User: The target is malonate decarboxylase holo-[acyl-carrier-protein] synthase from Oxalobacteraceae: MPATSTQRTARHQLVWLDACGWQAALASARPEHQPALQQWQHQQAPLVVRRREPDARADQICLGLPLPPDAVSGNKLRIGLRAARQHIARIKPALPLHLALGVDMPWQPVLLEFARAAQPFRLQVYGSLAMQVITGLPYLSARSDIDLLFHPRSAAQLEQCMGVLAQYAARLPLDGEIVFPGDQAVAWKEWQLAQASRAKVLVKASDGVRLSDTASLLATLEQH

The starting design is an 87-residue minibinder: PPTAPERAQRANALLMYLYEEYPGPGGYADTLSREVFRRHVEHAARSLEAEVSPELMEAIHRAFVEGDREADRELRRLARRLRREAQ

Predicted complex (target, then binder):
């Protein structure tokens, strides 16, 4: 179902463009990036929803094309682009964790154990793990993190999930975000530290960034 | 007015955000004009109430747009120092 001008998007969602969307993206791309964009179009690979840039038009969505790390330099190129909402052919949530368990990594057996323990939280993945599963391209390296997304439905569920994350943090390269209502994301490790110290946390939202206390974010979980 | 730890926290938050949003040389910053990237950094800084001196802005530009490894190392050292000062 193509997105309309009123349909909301969230960071880390997966987007496929129609032909008009690709035509516009290629026309505005820097020349050195056009071959990568053409290849992505040919592969029918998804783009990733980014934070809204301040100069984007109201009818545009900000997207990223994360390329695999360069084989020689190790550099990770992410090509930024924008598309009109009407040119989004398909949009999907970030990849569910249970679809990413078959990776060829030394920590894979521990990931399987973690996924069973975390099943009630319906975790999703983004970043290198998700992109490798989705595209088959070599995103993962010995240094890659497991980037998780968690959408808590209550403060109790958040506390329970934080406990499981802490239990596995020494055995898995866990990273990622807690996503509060309104697409308000906080790094889970920052959340963990802030609970002990009551420090403010960095909130990443579709419309910007801010520092917030944890109580204000917890209050959003208590709303109907 | 913000305390010294609060100023350090805001500056650290800006750098952490930039590294997450525009990772490494050849990240999204390469897809933007120099003027547009500067405006995005200033927008994030205003939202975080973080101060950005002209010297810091230049280091950010060199690290993210030009891929200057010395500037990148300098910013990473600064971020670590600011995190300690924010505690």
């Amino acid at each position: 179902m193509p997105a309309t001008s009123t349909q909301r998007t969230a960071r880390h969602q997966l987007v496929w463009l129609d032909a008009c969307g690709w035509q516009a993206a290629l026309a505005s791309a820097r020349p050195e990036h056009q071959p990568a964009l053409q290849q992505w179009q040919h592969q029918q690979a998804p783009l990733v929803v980014r934070r809204r840039e301040p100069d984007a038009r109201a009818d545009q969505i900000c997207l990223g094309l994360p390329l695999p790390p360069d084989a020689v330099s190790g550099n990770k190129l992410r090509i930024g682009l924008r598309a009109a909402r009407q040119h989004i052919a398909r949009i999907k949530p970030a990849l569910p964790l249970h679809l990413a368990l078959g990776v060829d990594m030394p920590w894979q057996p521990v990931l399987l154990e973690f996924a069973r323990a975390a099943q009630p939280f319906r975790l999703q993945v983004y970043g290198s793990l998700a992109m490798q599963v989705i595209t088959g391209l070599p995103y993962l390296s010995a240094r890659s993190d497991i980037d998780l997304l968690f959408h808590p439905r209550s403060a109790a569920q958040l506390e329970q999930c934080m406990g499981v994350l802490a239990q596995y943090a020494a055995r898995l390269p866990l990273d990622g975000e807690i996503v509060f209502p309104g697409d308000q994301a906080v790094a889970w490790k920052e959340w963990q530290l802030a609970q002990a110290s009551r420090a403010k946390v960095l909130v990443k939202a579709s419309d910007g960034v801010r520092l917030s206390d944890t109580a204000s974010l917890l209050a959003t979980l208590e709303q109907h | 007015p913000p305390t010294a730890p609060e100023r350090a926290q805001r500056a650290n938050a800006l750098l952490m955000y930039l590294y997450e949003e525009y990772p490494g040389p050849g990240g999204y910053a390469d897809t933007l004009s120099r003027e547009v990237f500067r405006r995005h950094v200033e927008h994030a800084a205003r939202s975080l109430e973080a101060e950005v001196s002209p010297e810091l802005m230049e280091a950010i530009h060199r690290a993210f747009v030009e891929g200057d490894r010395e500037a990148d190392r300098e910013l990473r050292r600064l971020a670590r120092r600011l995190r300690r000062e924010a505690q």

Where do they meet?

Reply: The binder's first two helices and the intervening loop cover target loops bearing Arg50, Arg51, Glu53 and Asp55, and strands bearing Arg78, Lys204, Val209 and Leu211. All structures and outcomes here are computed, not measured.

User: Binder Glu21, in helix 1, forms a salt bridge with target Arg50. Is changing glutamate 21 to aspartate predicted to strengthen or weaken binding?

Reply: Neither; predicted binding stays about the same. The shorter acid pairs with target Arg51 instead, apparently an even trade. The parent sequence, meaning the best design so far, stays as it is.

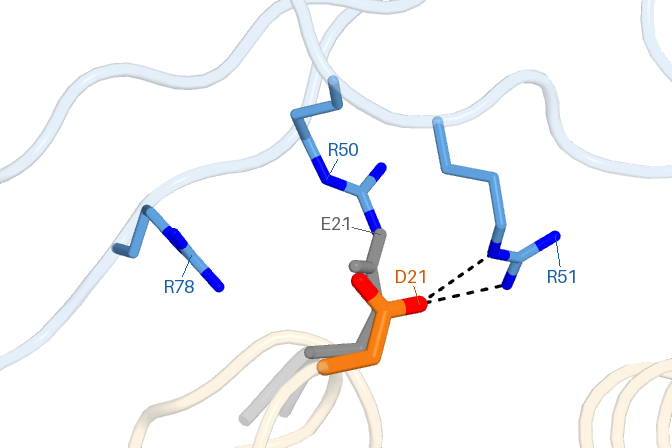
Binder glutamate 21 to aspartate, with the old side chain gray, the new one orange, and target Arg50, Arg51 and Arg78 blue. In every panel, a dashed line is a polar contact in that particular model; only those that persist from model to model count as bonds in the text.

User: Binder Gln9 hydrogen-bonds to the backbone of target Lys200 and touches Leu211, while binder Pro23 rests on target Arg78. Is changing glutamine 9 to tyrosine and proline 23 to valine expected to increase affinity?

Reply: No; no change is expected, and neither is kept. Both replacements reproduce the old contacts, which suggests some tolerance at these helix 1 positions.

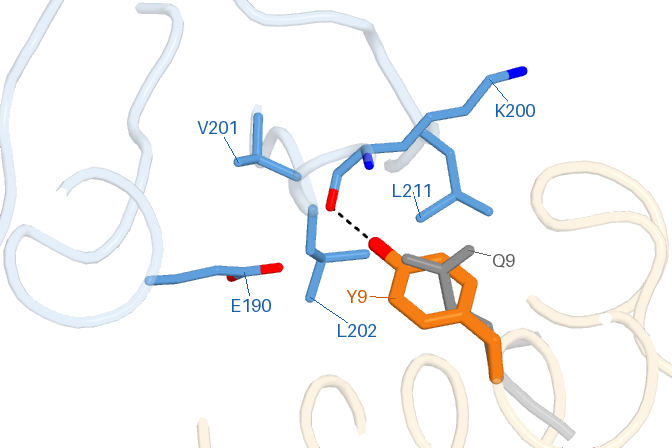
Binder glutamine 9 to tyrosine, near target Lys200 and Leu211.

User: Binder Glu20, in helix 1, forms a salt bridge with target Lys204 but lies near target Glu177. Does changing glutamate 20 to serine disrupt association?

Reply: No, association is predicted to improve, and this mutant becomes the parent sequence. Serine hydrogen-bonds to target Lys204, probably holding that partner without the repulsion between neighboring acids.

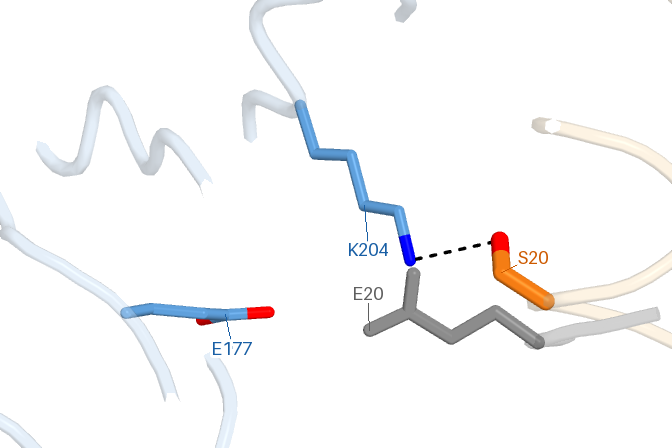
Binder glutamate 20 to serine, with target Glu177 and Lys204.

User: Binder Leu48, in helix 2, lies against target Val209 and Arg210. Is the leucine 48 to arginine mutant a poorer binder than the parent sequence?

Reply: Yes, it is predicted to be far poorer, so leucine stays. No reliable bound arrangement emerges. A likely cause is the loss of hydrophobic packing, along with a new positive charge beside target Arg210.

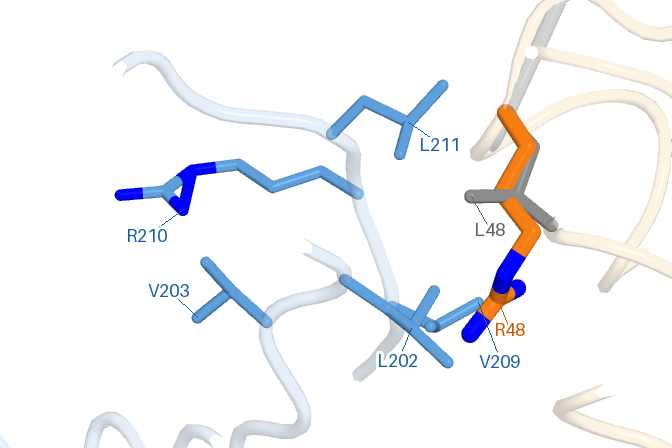
Binder leucine 48 to arginine, overlaid on the parent's pose beside target Val209, Arg210 and Leu211.

User: Gly26, in the binder's loop, only grazes target Lys76, Leu77 and Arg78. Does binding survive changing glycine 26 to leucine?

Reply: Yes, predicted binding is intact but no better, so glycine remains. Leucine reaches target Asn75, a polar partner that may offer it little.

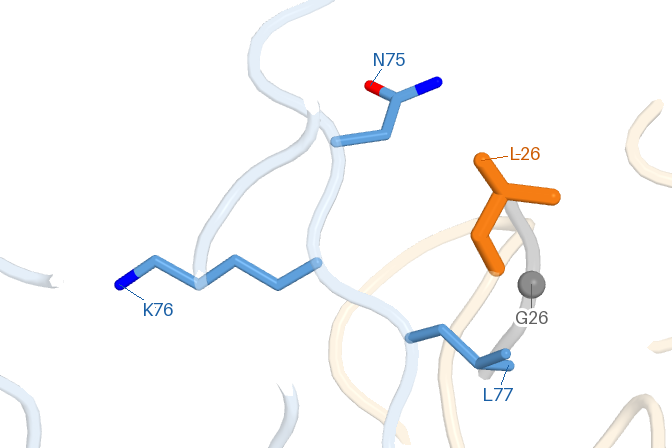
Binder glycine 26 to leucine, near target Asn75, Lys76 and Leu77.

User: In the binder, Arg10 of helix 1 brushes target Leu211, and loop residue Thr31 leans on target Arg30. Is changing arginine 10 to leucine and threonine 31 to lysine predicted to strengthen or weaken binding?

Reply: Neither; predicted binding is similar, and the parent sequence stands. Leucine scarcely reaches target Leu211 and lysine only skims target Arg30, so both seem peripheral.

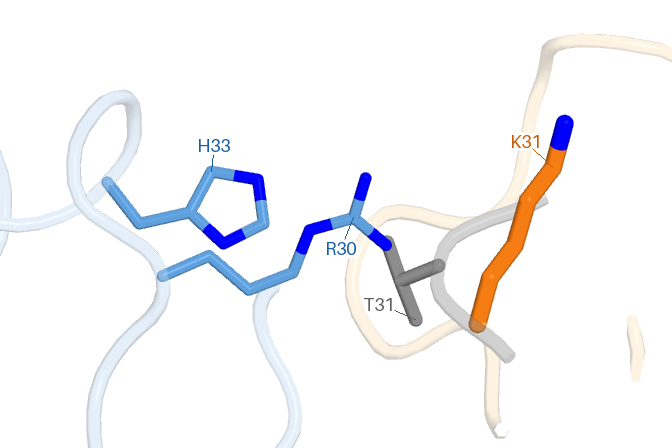
Binder threonine 31 to lysine, with target Arg30 and His33.

User: Binder loop residue Tyr28 lies across target Arg50, Arg78, Ile79 and Gly80, and binder Leu48 still meets target Val209 and Arg210. Is changing tyrosine 28 to threonine and leucine 48 to asparagine expected to increase affinity?

Reply: No; a large decrease is expected, and both are dropped. The mutant cannot be placed with confidence. Smaller polar side chains probably strip packing from both patches, though their separate effects are unknown.

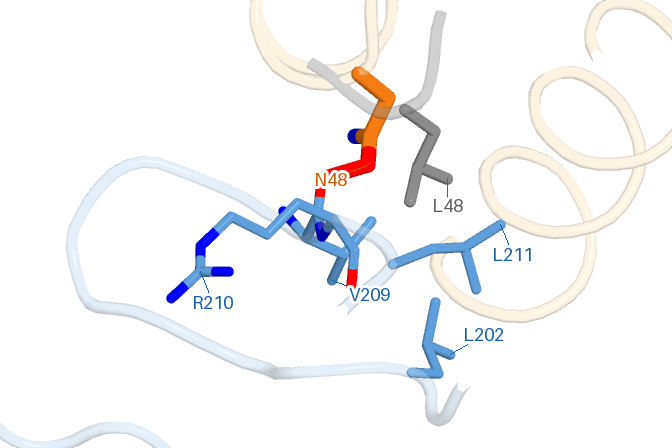
Binder leucine 48 to asparagine, near target Val209 and Arg210.

User: Binder Ser20 hydrogen-bonds to target Lys204. Does changing serine 20 to aspartate disrupt association?

Reply: Yes, modelled association is weakened, so serine stays. Aspartate makes little contact with target Lys204, and restoring a negative charge may revive the repulsion from target Glu177.

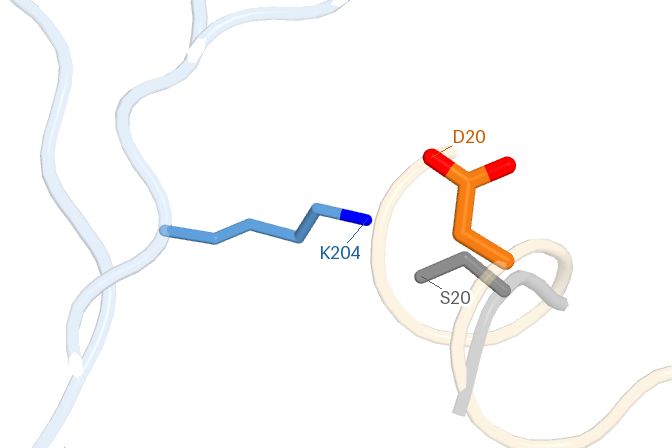
Binder serine 20 to aspartate, beside target Lys204.

User: Binder loop residue Pro25 lightly touches target Asn75 and Lys76. Is the proline 25 to valine mutant a poorer binder?

Reply: No, it is predicted to be equivalent, and it is not adopted. Valine only brushes target Lys76, so this position probably contributes little.

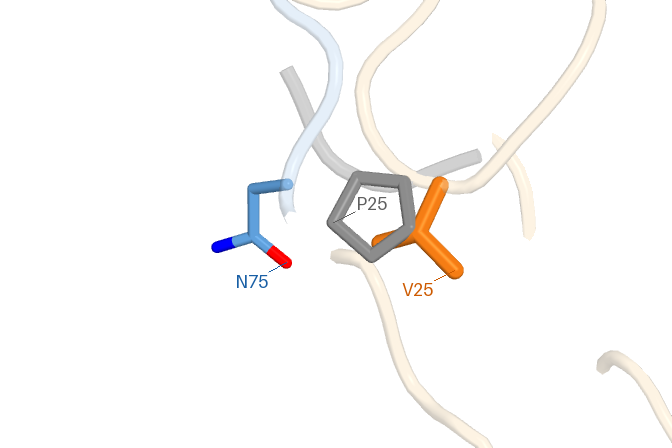
Binder proline 25 to valine, near target Asn75.

User: Binder Glu21 now forms salt bridges with target Arg51 and Lys204, while binder Val36, in helix 2, grazes target Asp55. Does binding survive changing glutamate 21 to aspartate and valine 36 to alanine?

Reply: Yes, and it is predicted to improve, so both enter the parent sequence. Aspartate nestles against target Arg51 in a salt bridge, while alanine makes no lasting contact. Binder Tyr22 and His40 gain hydrogen bonds to that arginine, with His40 leaving target Glu53, Pro54 and Asp55. This regrouping may explain the gain. The aspartate substitution alone is neutral in the starting design, so neither change can take sole credit.

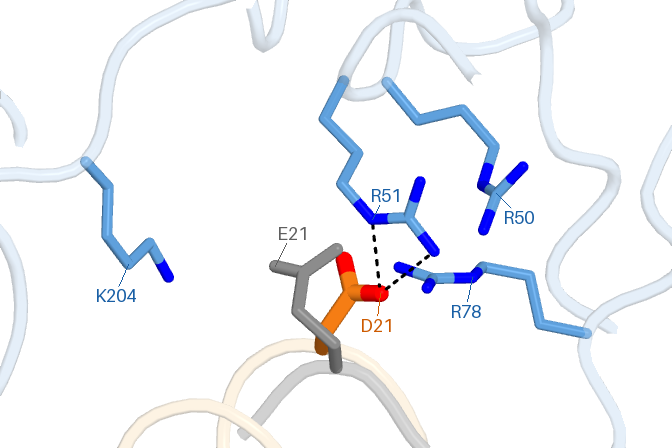
Binder glutamate 21 to aspartate, among target Arg50, Arg51, Arg78 and Lys204.

User: With binder Asp21 paired to target Arg51, is changing aspartate 21 to tyrosine predicted to strengthen or weaken binding?

Reply: It is predicted to weaken it greatly, so aspartate stays. There is no dependable model of this complex, but a bulky neutral ring would forfeit the salt bridge and might crowd the target's arginines.

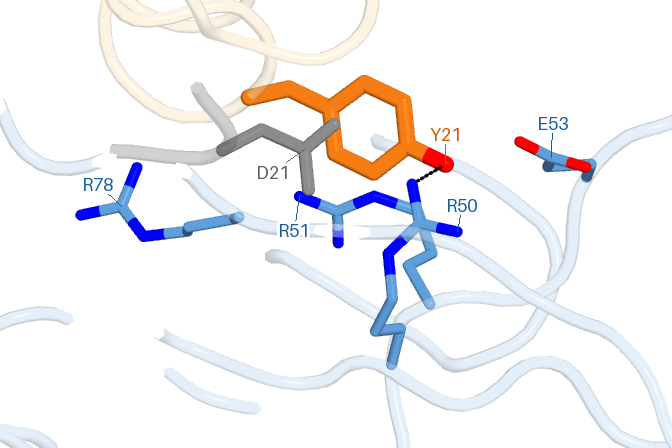
Binder aspartate 21 to tyrosine, with target Arg50, Arg51, Glu53 and Arg78.

User: Binder Ser20 and His40 hydrogen-bond to target Lys204 and Arg51, respectively. Is changing serine 20 to aspartate and histidine 40 to aspartate expected to increase affinity?

Reply: No; a decrease is expected, and neither is kept. Each acid forms a salt bridge with the old partner, but the binder shifts and loses contacts with target Arg30, Leu202 and Leu211. Those losses may outweigh the new charge pairs. Binder Asp20 is unfavorable by itself, so the role of Asp40 is unclear.

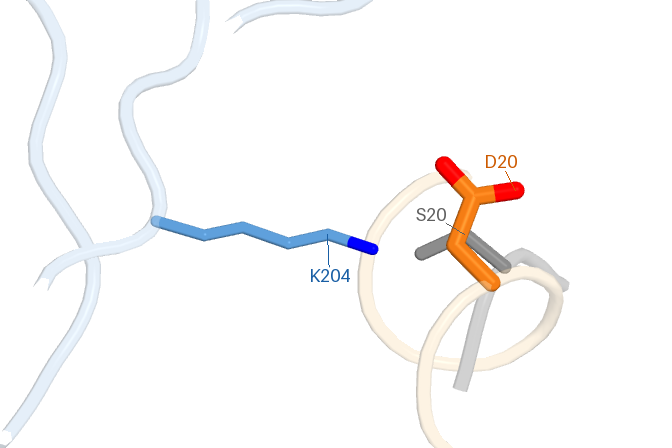
Binder serine 20 to aspartate, next to target Lys204.

User: Binder His40, in helix 2, both rests on and hydrogen-bonds to target Arg51. Does changing histidine 40 to arginine disrupt association?

Reply: No, computed association is essentially unaffected, and histidine remains. Arginine forms a salt bridge with target Glu53 but approaches target Arg50 and Arg51, so attraction and repulsion may cancel.

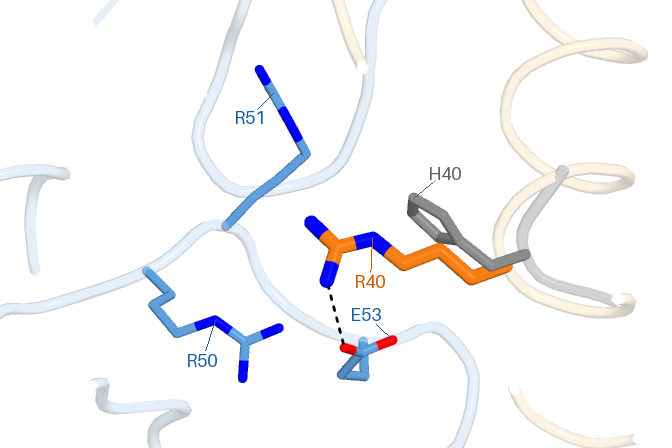
Binder histidine 40 to arginine, near target Arg50, Arg51 and Glu53.

User: Binder Asp21 still pairs with target Arg51. Is the aspartate 21 to histidine mutant a poorer binder than the parent sequence?

Reply: Yes, a far poorer one by prediction, and it is discarded. Its placement on the target is uncertain. Like tyrosine, histidine replaces an acid with a ring, suggesting that this basic patch favors a negative charge.

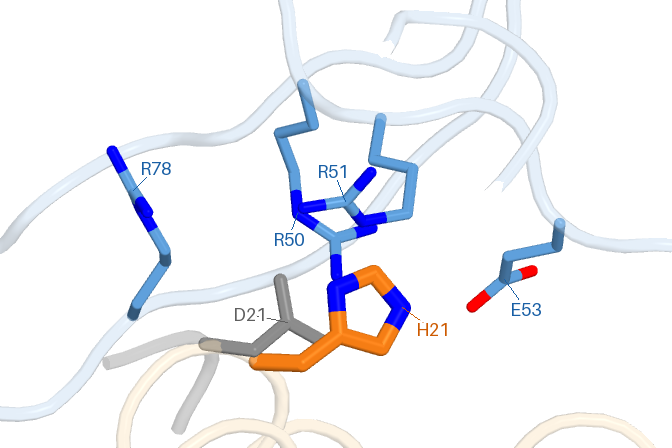
Binder aspartate 21 to histidine, with target Arg50, Arg51, Glu53 and Arg78.

User: Binder Ser47, in helix 2, hardly reaches target Val209. Does binding survive changing serine 47 to glutamine?

Reply: Yes, and predicted binding improves, making this the parent sequence. Glutamine hydrogen-bonds to the backbone of target Asp207 and Val209 and lies against Gly208 and Val209. Its extra length probably lets the amide reach backbone groups that serine cannot hold steadily.

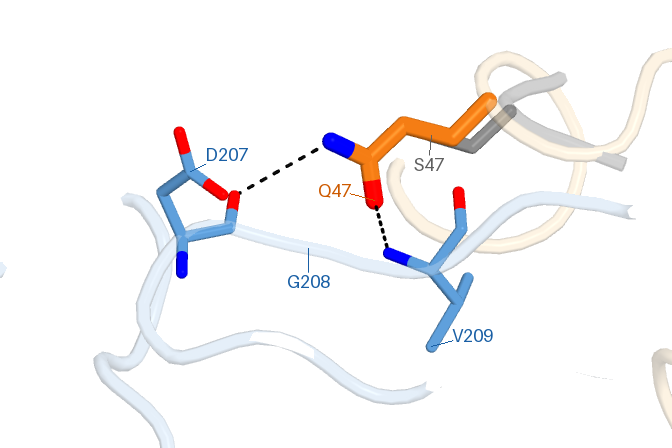
Binder serine 47 to glutamine, beside target Asp207, Gly208 and Val209.

User: Binder Ala44, in the same helix, has only glancing contact with target Val209. Is changing alanine 44 to glycine predicted to strengthen or weaken binding?

Reply: It is predicted to weaken it, so alanine stays. Glycine has the same faint contact, which leaves the loss unexplained. Its flexibility may destabilize the helix.

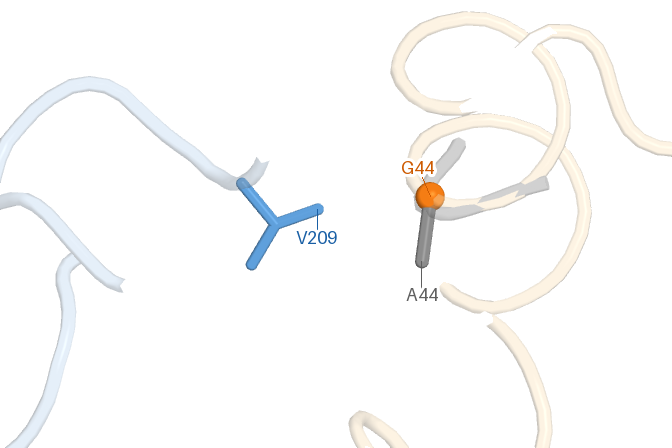
Binder alanine 44 to glycine, near target Val209.

User: Binder Ala13, in helix 1, sits against target Leu211. Is changing alanine 13 to leucine expected to increase affinity?

Reply: No; a large decrease is expected, and alanine is retained. Leucine touches target Leu202 and Leu211, but binder Gln9 loses its packing against the latter. The larger side chain may wedge apart a closely fitted patch.

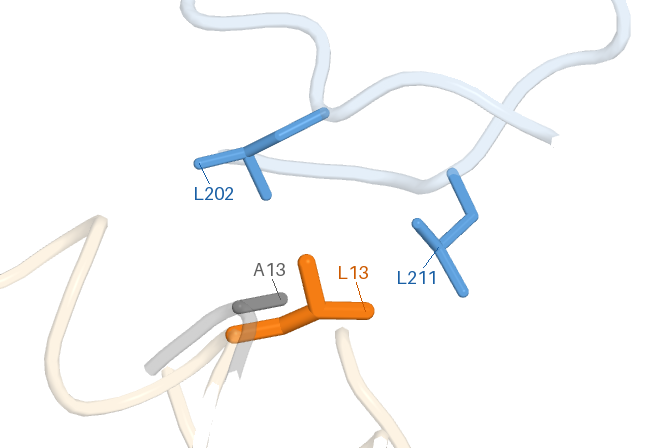
Binder alanine 13 to leucine, with target Leu202 and Leu211.

User: Binder Thr31 now touches target Gly80 and hydrogen-bonds to its backbone, while binder Ala36 has no consistent partner. Does changing threonine 31 to glycine and alanine 36 to threonine disrupt association?

Reply: No, predicted association is promoted, and both are carried forward. Glycine merely brushes target Arg30, and threonine target Asp55, so their own contacts do not explain it. Elsewhere, binder Asp21 gains a backbone hydrogen bond to target Arg50, and binder Tyr22 touches and hydrogen-bonds to target Glu53. Together, the substitutions may let neighboring residues settle more favorably.

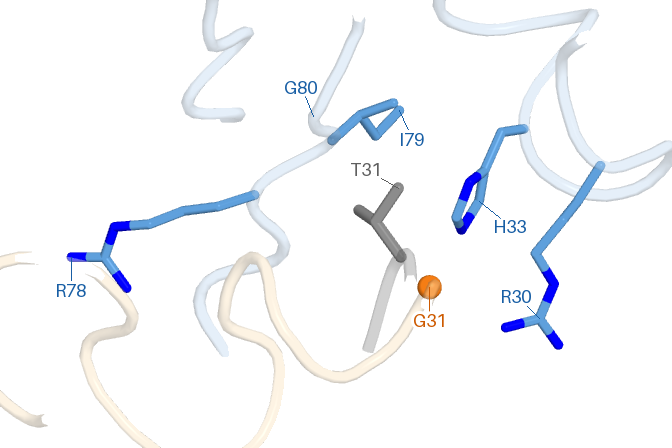
Binder threonine 31 to glycine, near target Arg30, His33 and Gly80.

User: Which design ranks best overall?

Reply: The one carrying Ser20, Asp21, Gly31, Thr36 and Gln47 has a confidently modelled interface and is predicted to bind far better than the start. Its sequence is: PPTAPERAQRANALLMYLYSDYPGPGGYADGLSRETFRRHVEHAARQLEAEVSPELMEAIHRAFVEGDREADRELRRLARRLRREAQ

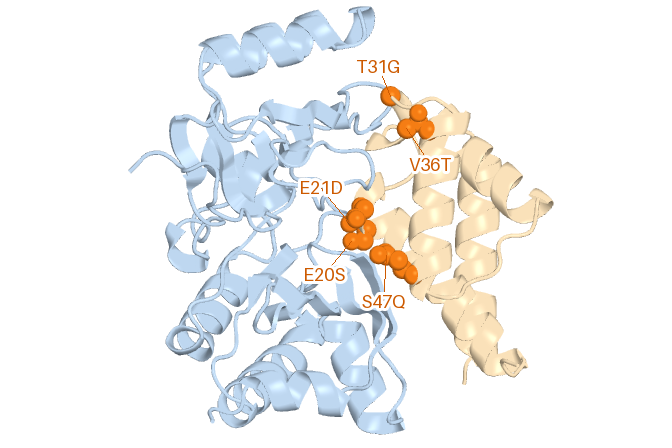
The whole final complex, with the target pale blue, the binder pale orange, and side chains that differ from the start as orange spheres.

User: What does this target want from a binder?

Reply: The predictions favor an acid at binder position 21, facing target Arg51, and a small neutral hydrogen-bonding residue at position 20, facing target Lys204. Along the target strand from Gly208 to Leu211, they favor a binder with a compact alanine at 13, a hydrophobic leucine at 48 and a glutamine at 47 to reach the backbone. Binder Tyr17 covers target Arg51 and Val209, and binder Tyr28 covers target Arg78 to Gly80, although neither ring is tested alone. Binder position 40 accepts histidine or arginine near target Glu53, and Gly31 and Thr36 are supported only as a pair.

In the binder, the predictions argue against an acid at 20, a ring at 21, leucine's bulk at 13, glycine at 44, arginine at 48, and small polar residues at 28 and 48 together.